# Nanobody variants against a CopG domain-containing protein

The target was a ribbon-helix-helix CopG domain-containing protein from Verrucomicrobiota.

Target sequence: MTEHEQLVQLCVGLGSPQAQAEIMAKQLAKRVDQLAATRGISRVEAMRHLLEVLVKGRMGEGPDGSGAQ

Starting nanobody, numbered sequentially along the chain: DVQLVESGGGLVQAGGSLRLSCAASGFPISTAIMYWGRQAPGKGREWVSGISRDGRETYYASSVKGRFTISRDNAKNTLYLQMNNLKPEDTALYYCATFLVTEGPGITVGLYWGQGTQVTVSS

This is the structural model for those sequences.
Amino acid sequence: MTEHEQLVQLCVGLGSPQAQAEIMAKQLAKRVDQLAATRGISRVEAMRHLLEVLVKGRMGEGPDGSGAQ
Amino acid sequence: DVQLVESGGGLVQAGGSLRLSCAASGFPISTAIMYWGRQAPGKGREWVSGISRDGRETYYASSVKGRFTISRDNAKNTLYLQMNNLKPEDTALYYCATFLVTEGPGITVGLYWGQGTQVTVSS
Repeated sequence: MTEHEQLVQLCVGLGSPQAQAEIMAKQLAKRVDQLAATRGISRVEAMRHLLEVLVKGRMGEGPDGSGAQ
Repeated sequence: DVQLVESGGGLVQAGGSLRLSCAASGFPISTAIMYWGRQAPGKGREWVSGISRDGRETYYASSVKGRFTISRDNAKNTLYLQMNNLKPEDTALYYCATFLVTEGPGITVGLYWGQGTQVTVSS
């Protein structure tokens, strides 16, 4: 299972419709790269942080996690 | 092997309480964010509650806030969901879940959830 597919399944498991989950997964991966570069941290650390933010109930909206469940 | 096993579900009348348990094996739950989701018949999955990796922050969907409490016991490697003031709309298959982010030749995100435990709330 690819990283993209894993992120899609996470978003679906948190309540996003499949089509929206596909979009959110791409934006999440992009934000991981941006965060890692901006803070000078590993991509693993950036991914872990952003997934924690996602579980905080901010998924299901735009690519920056501005929505609520 | 990562495994999550839920228990504690059952039939309860509206206004009642249940405590769900999620026994984890294959990883220390103290190293991962843990969460509960639920799925009612014919509906998609709904996120319910989560607890941060270090256990200092807890999160709740608006529909359950003030009624449900997530907790964990790291020594028993077990996650809990205390459900109070249950309503018929809380009827669902409840599952615990986690994701593990591991470093190796590349980043791997593993998604894990249990089979779930049925909660049925009658009016």

Every gain or loss described here, like every structure, was a computational estimate and not a measurement.

## The CDR loops along target Glu52 to Met59

Carrying I33S, the nanobody was predicted to bind far better than the starting design, which could not be placed reliably on the target. The new Ser33, in CDR1, formed a hydrogen bond to target Glu52. A hydroxyl can donate to a carboxylate where isoleucine cannot, which may have helped settle the complex. This variant became the incumbent.

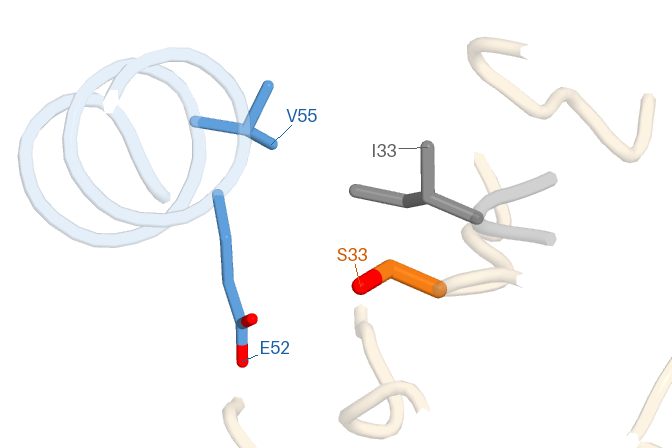
I33S beside target Glu52 and Val55, with the old side chain in gray, the new one in orange and target residues in blue. Here and below, any dashes link polar atoms that lie close in one sampled model; only those that persist from model to model count as bonds in the text.

Applied to the incumbent, G50D+Y59H+F99V+I107L disfavored predicted binding and was dropped. The nanobody shifted on the target, and its Asp50 made a salt bridge with target Lys56. However, His59, also in CDR2, lost the tyrosine's hydrogen bond to target Glu52 and nearly all its packing. In CDR3, Val99 no longer reached target Leu10 and Leu14, while Leu107 added a backbone hydrogen bond to target Gln6. The losses apparently outweighed the new bonds.

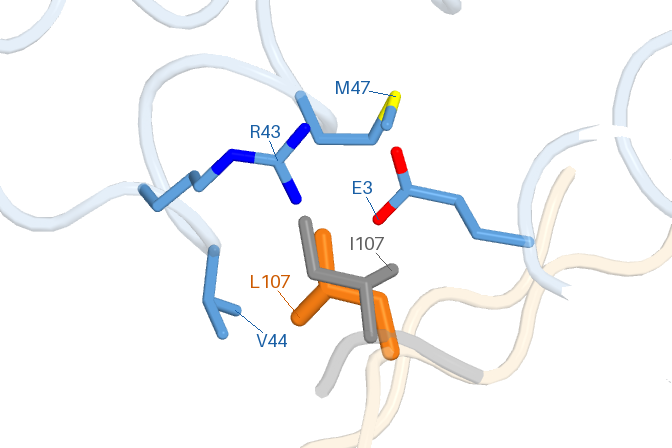
I107L with target Glu3, Arg43, Val44 and Met47.

With Y35I+E103Y+L111Y, the modelled complex appeared far less stable than the incumbent's, and no dependable binding geometry emerged. Binder Tyr35 had rested on target Val55 and Met59, binder Glu103 on target Val44, and binder Leu111 on target Gly13 and Leu14. Three packing sites changed together, so none could be singled out.

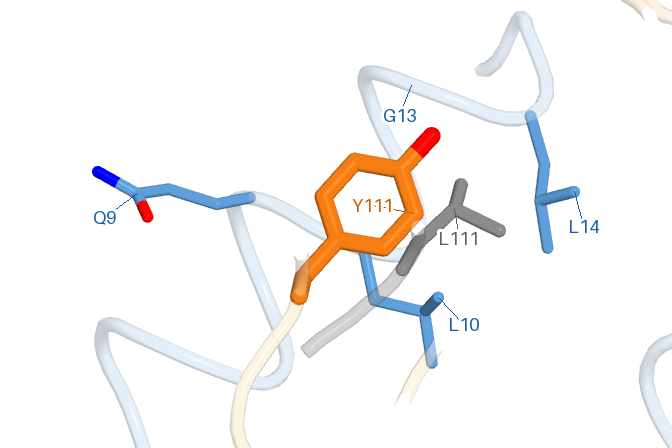
L111Y near target Gln9, Leu10, Gly13 and Leu14.

Next came Y35W+R53H+Y59N+F99W. It hurt predicted binding badly and left the nanobody's placement uncertain. Binder Phe99 had covered a hydrophobic patch of target Leu10, Leu14, Leu51 and Val55, where tryptophan may have been too large. Equally, binder Asn59 may have been too short to replace the tyrosine's contacts with target Glu52, Lys56 and Met59.

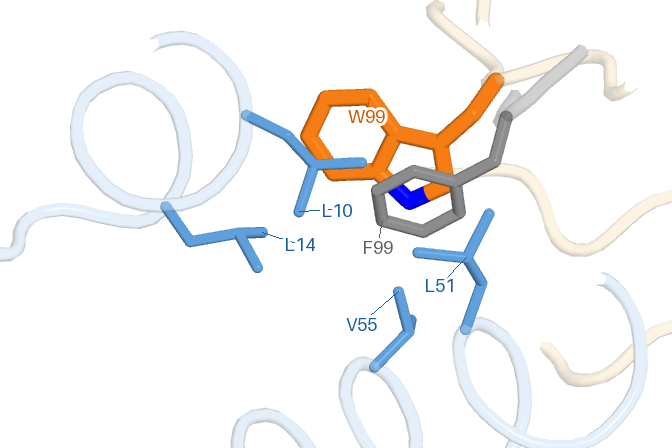
F99W among target Leu10, Leu14, Leu51 and Val55.

Against the incumbent, S33A+Y35R+F99N was predicted to make a much poorer binder, with no credible docked structure. It removed the hydroxyl that had bonded to target Glu52 and replaced two aromatic rings with a charged and a polar side chain. Both rings had covered nonpolar target surface, including Val55, where burying such groups would probably be costly.

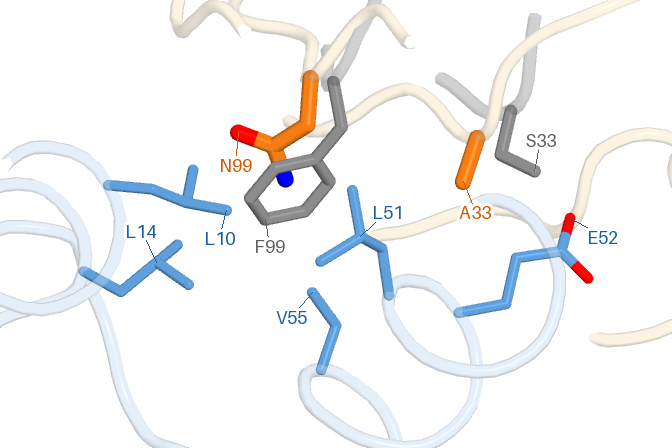
F99N and S33A with target Leu10, Leu14, Leu51, Glu52 and Val55.

## CDR3 at the target's N-terminal helix

V109H was likely, by the prediction, strongly detrimental to binding relative to the incumbent. Binder Val109 had sat against target Leu7 while its backbone hydrogen-bonded to target Gln6. Histidine touched more of the target (Glu3, Leu7 and Met47) but lost that bond, and nearby binder Leu111 came away from target Leu14. The larger, more polar ring presumably displaced this stretch of the loop.

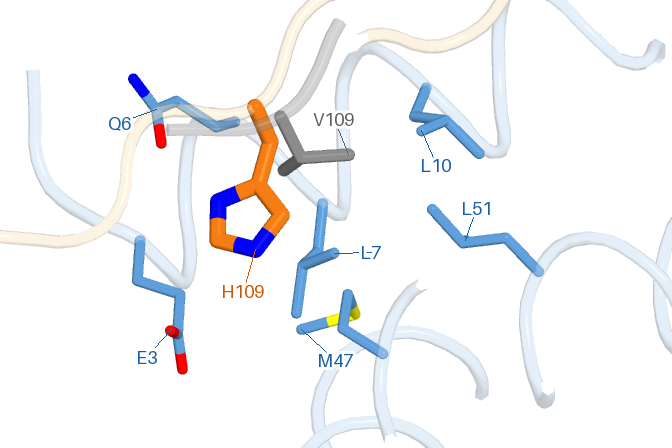
V109H surrounded by target Glu3, Gln6, Leu7 and Met47.

Carrying I107N, the nanobody was expected to bind worse than the incumbent. Binder Ile107 had lain across target Arg43, Val44 and Met47. Asparagine gave up all that packing, although its backbone gained a hydrogen bond to target Gln6. Nonpolar coverage here seemed to be worth more than the added bond.

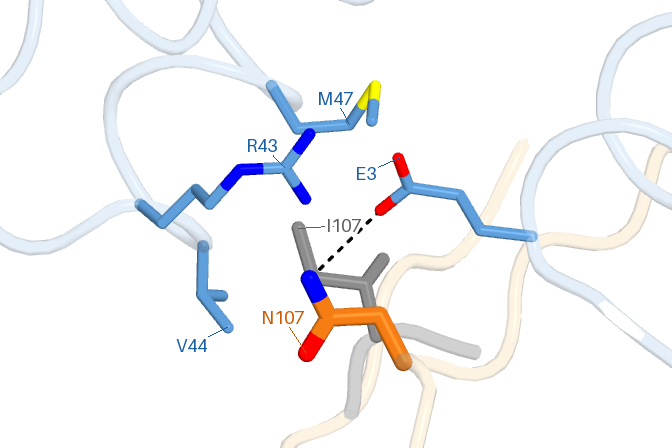
I107N next to target Glu3, Arg43, Val44 and Met47.

## The target's leucine patch, Arg48 and Glu52

Applied to the incumbent, S33F+Y35F+L111F disfavored binding in the model. Binder Phe33 lay against target Glu52 and Val55 without the serine's hydrogen bond. Binder Phe35 exchanged target Met59 for Leu14, and binder Phe111 exchanged target Leu14 for Leu10. In CDR2, Arg53 gained a salt bridge to target Glu52, while Tyr59 moved its hydrogen bond from that residue to target Lys56. The rings were accommodated, but apparently in a less favorable arrangement.

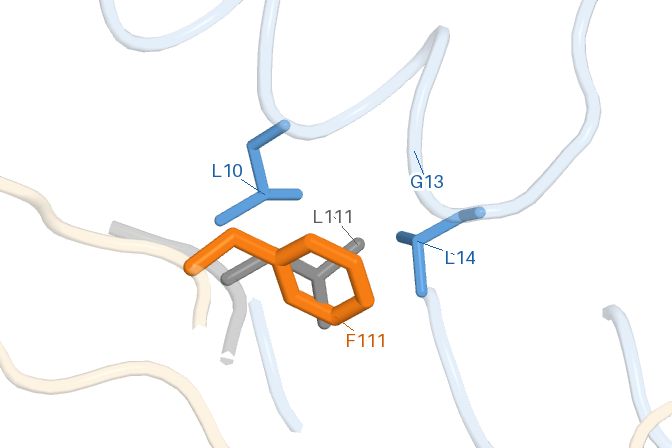
L111F beside target Leu10, Gly13 and Leu14.

With S33L+R53A+F99L+V101L, the computed complex looked far less stable than the incumbent's and had no well-defined arrangement. The Ser33 hydroxyl was gone, as was the Arg53 side chain that had leaned on target Arg48. The two CDR3 substitutions stayed hydrophobic but reshaped residues that had fitted the target's leucine patch and its Val44, Met47 and Arg48. Any of these could have contributed.

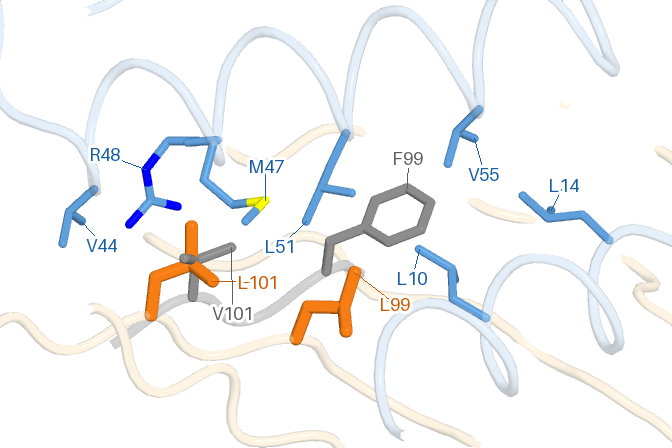
V101L and F99L with target Leu10, Leu14, Val44, Met47, Arg48 and Leu51.

The next variant was R53D+F99Y+E103Y. It severely hurt predicted binding, and the nanobody could not be positioned with confidence. Binder Arg53 had been close to the like charge of target Arg48, but an aspartate risked repulsion from target Glu52 instead. Binder Tyr99 also added a hydroxyl at a hydrophobic site, and Tyr103 put a ring at the position facing target Val44. The cause remained unresolved.

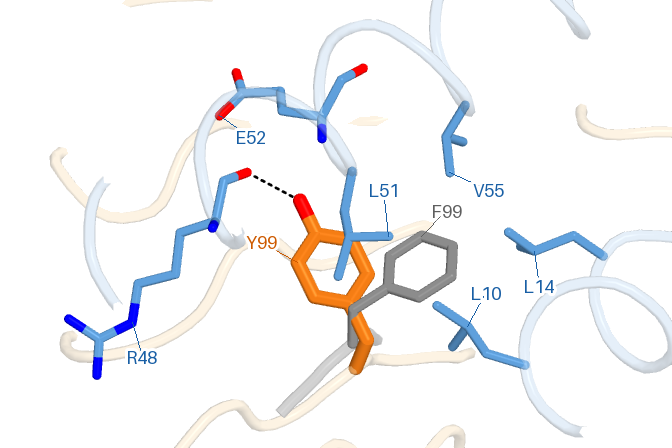
F99Y near target Leu10, Leu14, Leu51, Glu52 and Val55.

## CDR3 across target Leu10, Val44 and Met47

Against the incumbent, F99I+E103D+P105G+I107L was predicted to make a better binder, and all four substitutions were carried forward. Binder Leu107 kept the packing on target Arg43, Val44 and Met47, reached target Glu3, and added a backbone hydrogen bond to target Gln6. Binder Ile99 retained only target Leu10, which binder Val109 now also touched. Binder Asp103 stayed on target Val44, and position 105 had no lasting contact as either proline or glycine.

Leucine thus offered the bond seen with asparagine without sacrificing packing, and glycine may have let the loop relax. No substitution could take the credit alone, especially as I107L had also been part of a losing variant.

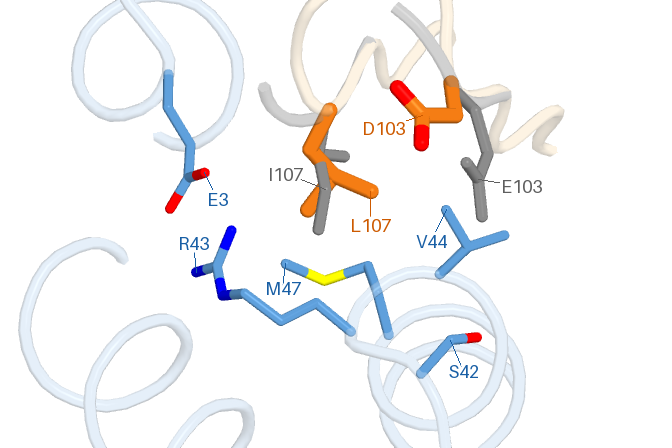
I107L and E103D with target Glu3, Arg43, Val44 and Met47.

Y35I+R53K+D103S+L107A was expected to be strongly detrimental to binding relative to the new incumbent, and it yielded no trustworthy complex. Binder Ala107 was probably too short to span the target surface that leucine had covered. The variant also removed the ring lying on target Val55 and Met59, and altered binder Arg53, which by then formed a salt bridge with target Glu52.

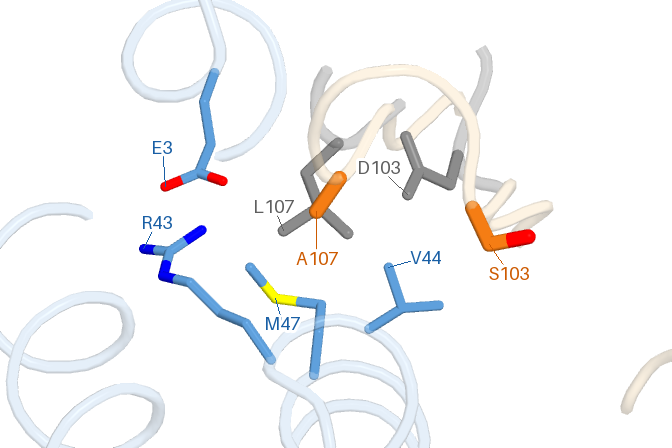
L107A and D103S beside target Glu3, Arg43, Val44 and Met47.

Carrying L111W, the nanobody was predicted to bind far worse than the incumbent. Tryptophan kept the leucine's contacts with target Leu10, Gly13 and Leu14, and even hydrogen-bonded to the Leu10 backbone. Binder Glu57 also gained a salt bridge to target Lys56. But framework Trp47 lost target Leu14 and Val55, and binder Leu107 lost its bond to target Gln6. The bulky indole may have fitted locally only by loosening other parts of the interface.

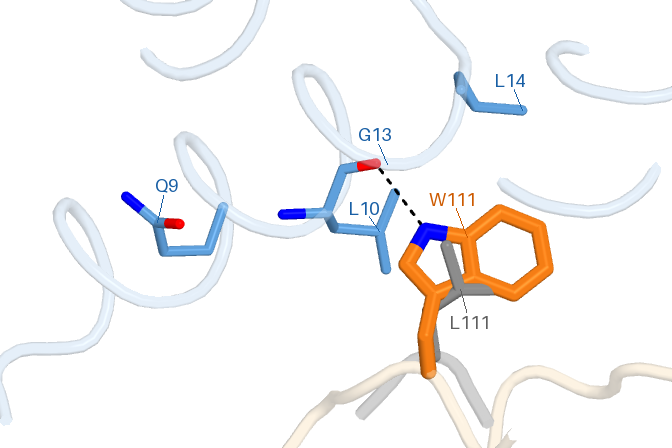
L111W against target Gln9, Leu10, Gly13 and Leu14.

Applied to the incumbent, I99V disfavored computed binding. Valine still touched target Leu10 and added target Leu51, so its own contacts did not explain the decline. Further along CDR3, Leu107 lost its bond to target Gln6, and Val109 traded target Leu10 for Met47. Removing one carbon may have changed how the loop was seated.

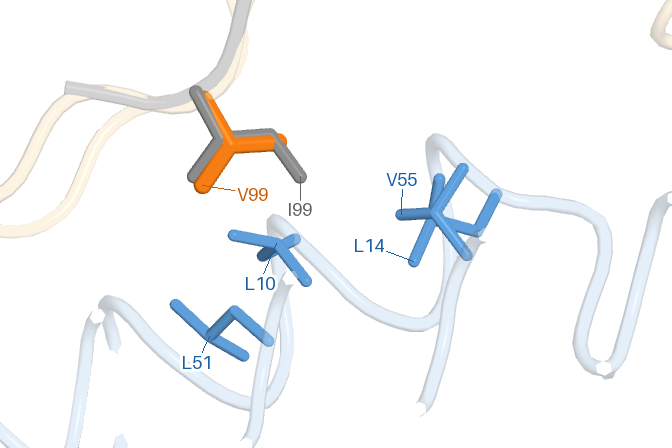
I99V among target Leu10, Leu14, Leu51 and Val55.

With V101L, the modelled complex appeared less stable than the incumbent's. Binder Val101 had nestled against target Val44, Met47 and Arg48, with a backbone hydrogen bond to Arg48. Leucine reached target Leu51 but lost Val44 and the bond. Binder Trp47, Leu107 and Leu111 also shed contacts, suggesting that the longer side chain disturbed an already snug fit.

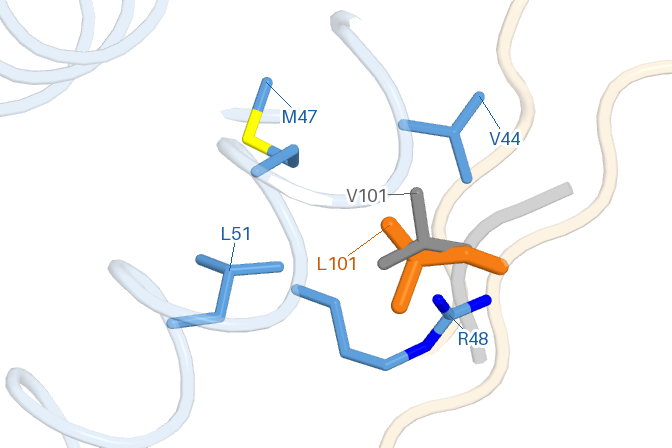
V101L with target Val44, Met47, Arg48 and Leu51.

## The CDR loops around target Met47, Glu52 and Lys56

Then came Y35W+Y59F+V109I. It helped predicted binding, and this variant became the incumbent. Binder Trp35 kept target Val55 and Met59 and extended over Glu52 and Lys56, whose aliphatic stems can support a broad ring. Binder Phe59 retained only target Lys56. Binder Ile109 preserved the backbone bond to target Gln6 and packed against target Leu7 and Met47 in place of Leu10.

Wider nonpolar coverage plausibly explained the gain, though the substitutions were not separated. Y35W had earlier appeared in a much poorer variant, so a failed combination did not rule out each of its members.

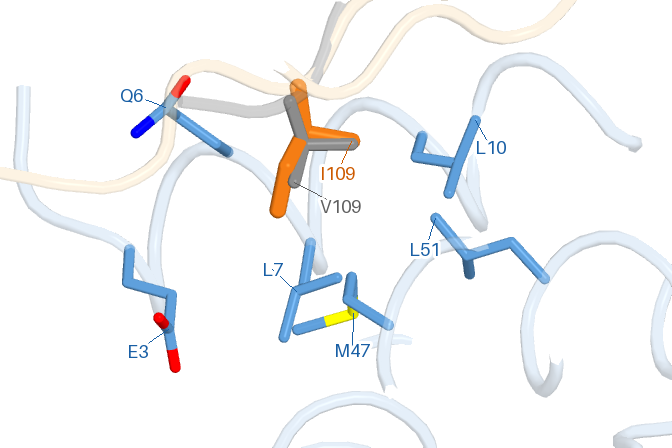
V109I surrounded by target Gln6, Leu7, Leu10 and Met47.

Against the incumbent, F59Y+V101L+L107I was predicted to leave a poorer binder. Local contacts held: binder Tyr59 stayed on target Lys56, binder Ile107 added target Arg43, and binder Leu101 added target Leu51, this time keeping its backbone bond. The visible loss was at binder Trp35, which came off target Glu52 and Lys56. As before, leucine at 101 coincided with lost packing elsewhere, though here its role was not isolated.

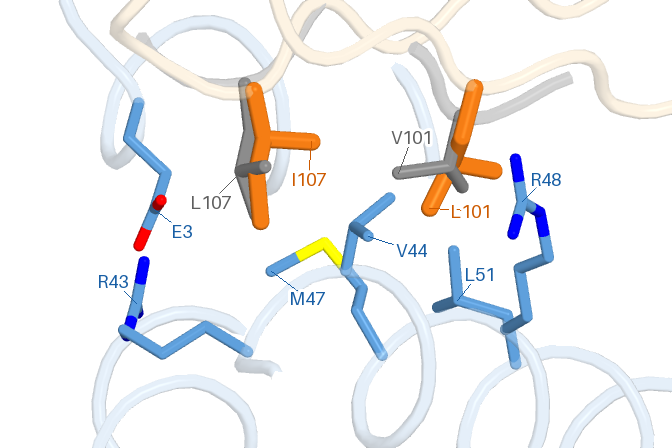
L107I and V101L near target Arg43, Val44, Met47, Arg48 and Leu51.

R53I was computed to be detrimental to binding relative to the incumbent. In CDR2, Arg53 had formed salt bridges with target Glu45 and Glu52, lain along target Arg48 and hydrogen-bonded to its backbone. Isoleucine made only a backbone hydrogen bond to target Glu52, and binder Trp47 lost its main-chain bond with target Gly60. A short, uncharged side chain apparently could not replace arginine's reach between the two carboxylates.

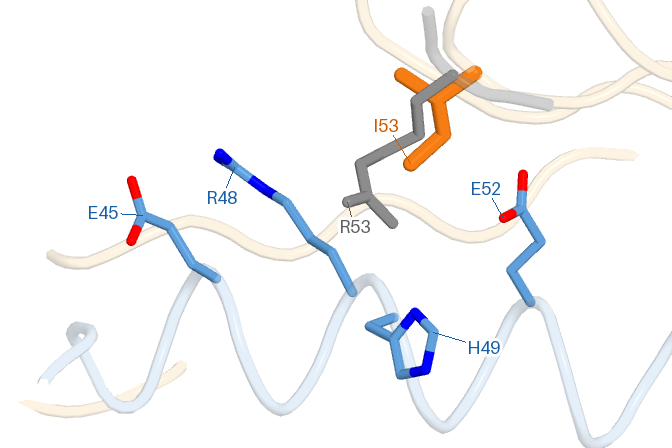
R53I with target Glu45, Arg48, His49 and Glu52.

## The whole interface

The best design overall carried I33S+Y35W+Y59F+F99I+E103D+P105G+I107L+V109I. It was predicted to bind far better than the start, with moderate confidence in the modelled interface.

Its sequence: DVQLVESGGGLVQAGGSLRLSCAASGFPISTASMWWGRQAPGKGREWVSGISRDGRETFYASSVKGRFTISRDNAKNTLYLQMNNLKPEDTALYYCATILVTDGGGLTIGLYWGQGTQVTVSS

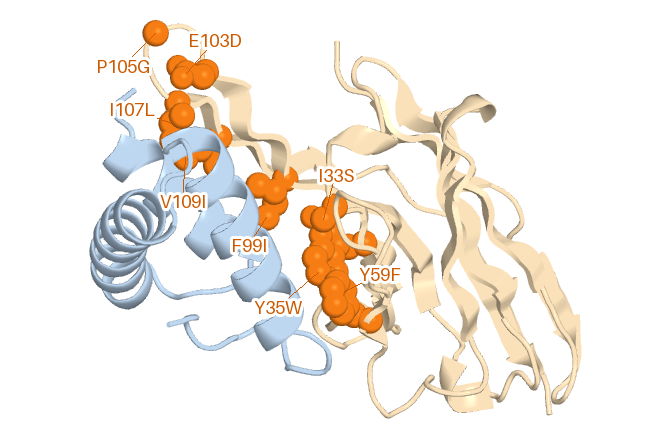
The whole final complex, with the target in pale blue, the nanobody in pale orange and side chains that differ from the start as orange spheres.

The predictions favored a CDR3 that laid medium-sized aliphatic side chains across the target's helices. Binder Ile99 and Leu111 covered the patch around target Leu10, binder Val101 and Leu107 covered target Val44 and Met47, and binder Ile109 sat on target Leu7 and Met47. Backbone hydrogen bonds accompanied this packing, from binder positions 107 and 109 to target Gln6 and from 101 to target Arg48.

Outside CDR3, they favored a small hydroxyl-bearing residue at binder position 33 beside target Glu52, and a long, positively charged one at 53 between target Glu45 and Glu52. Aromatic binder residues Trp35, Trp47 and Phe59 covered the target's stretch from Val55 to Met59. Support for Trp35, Phe59, Asp103, Gly105, Leu107 and Ile109 came only from combined substitutions.

The predictions argued against extra bulk at binder positions 101 and 111, histidine at 109, a short polar residue at 107, trimming Ile99 to valine, and isoleucine at 33 or 53. A new local contact was often not enough when packing or backbone bonds were lost elsewhere.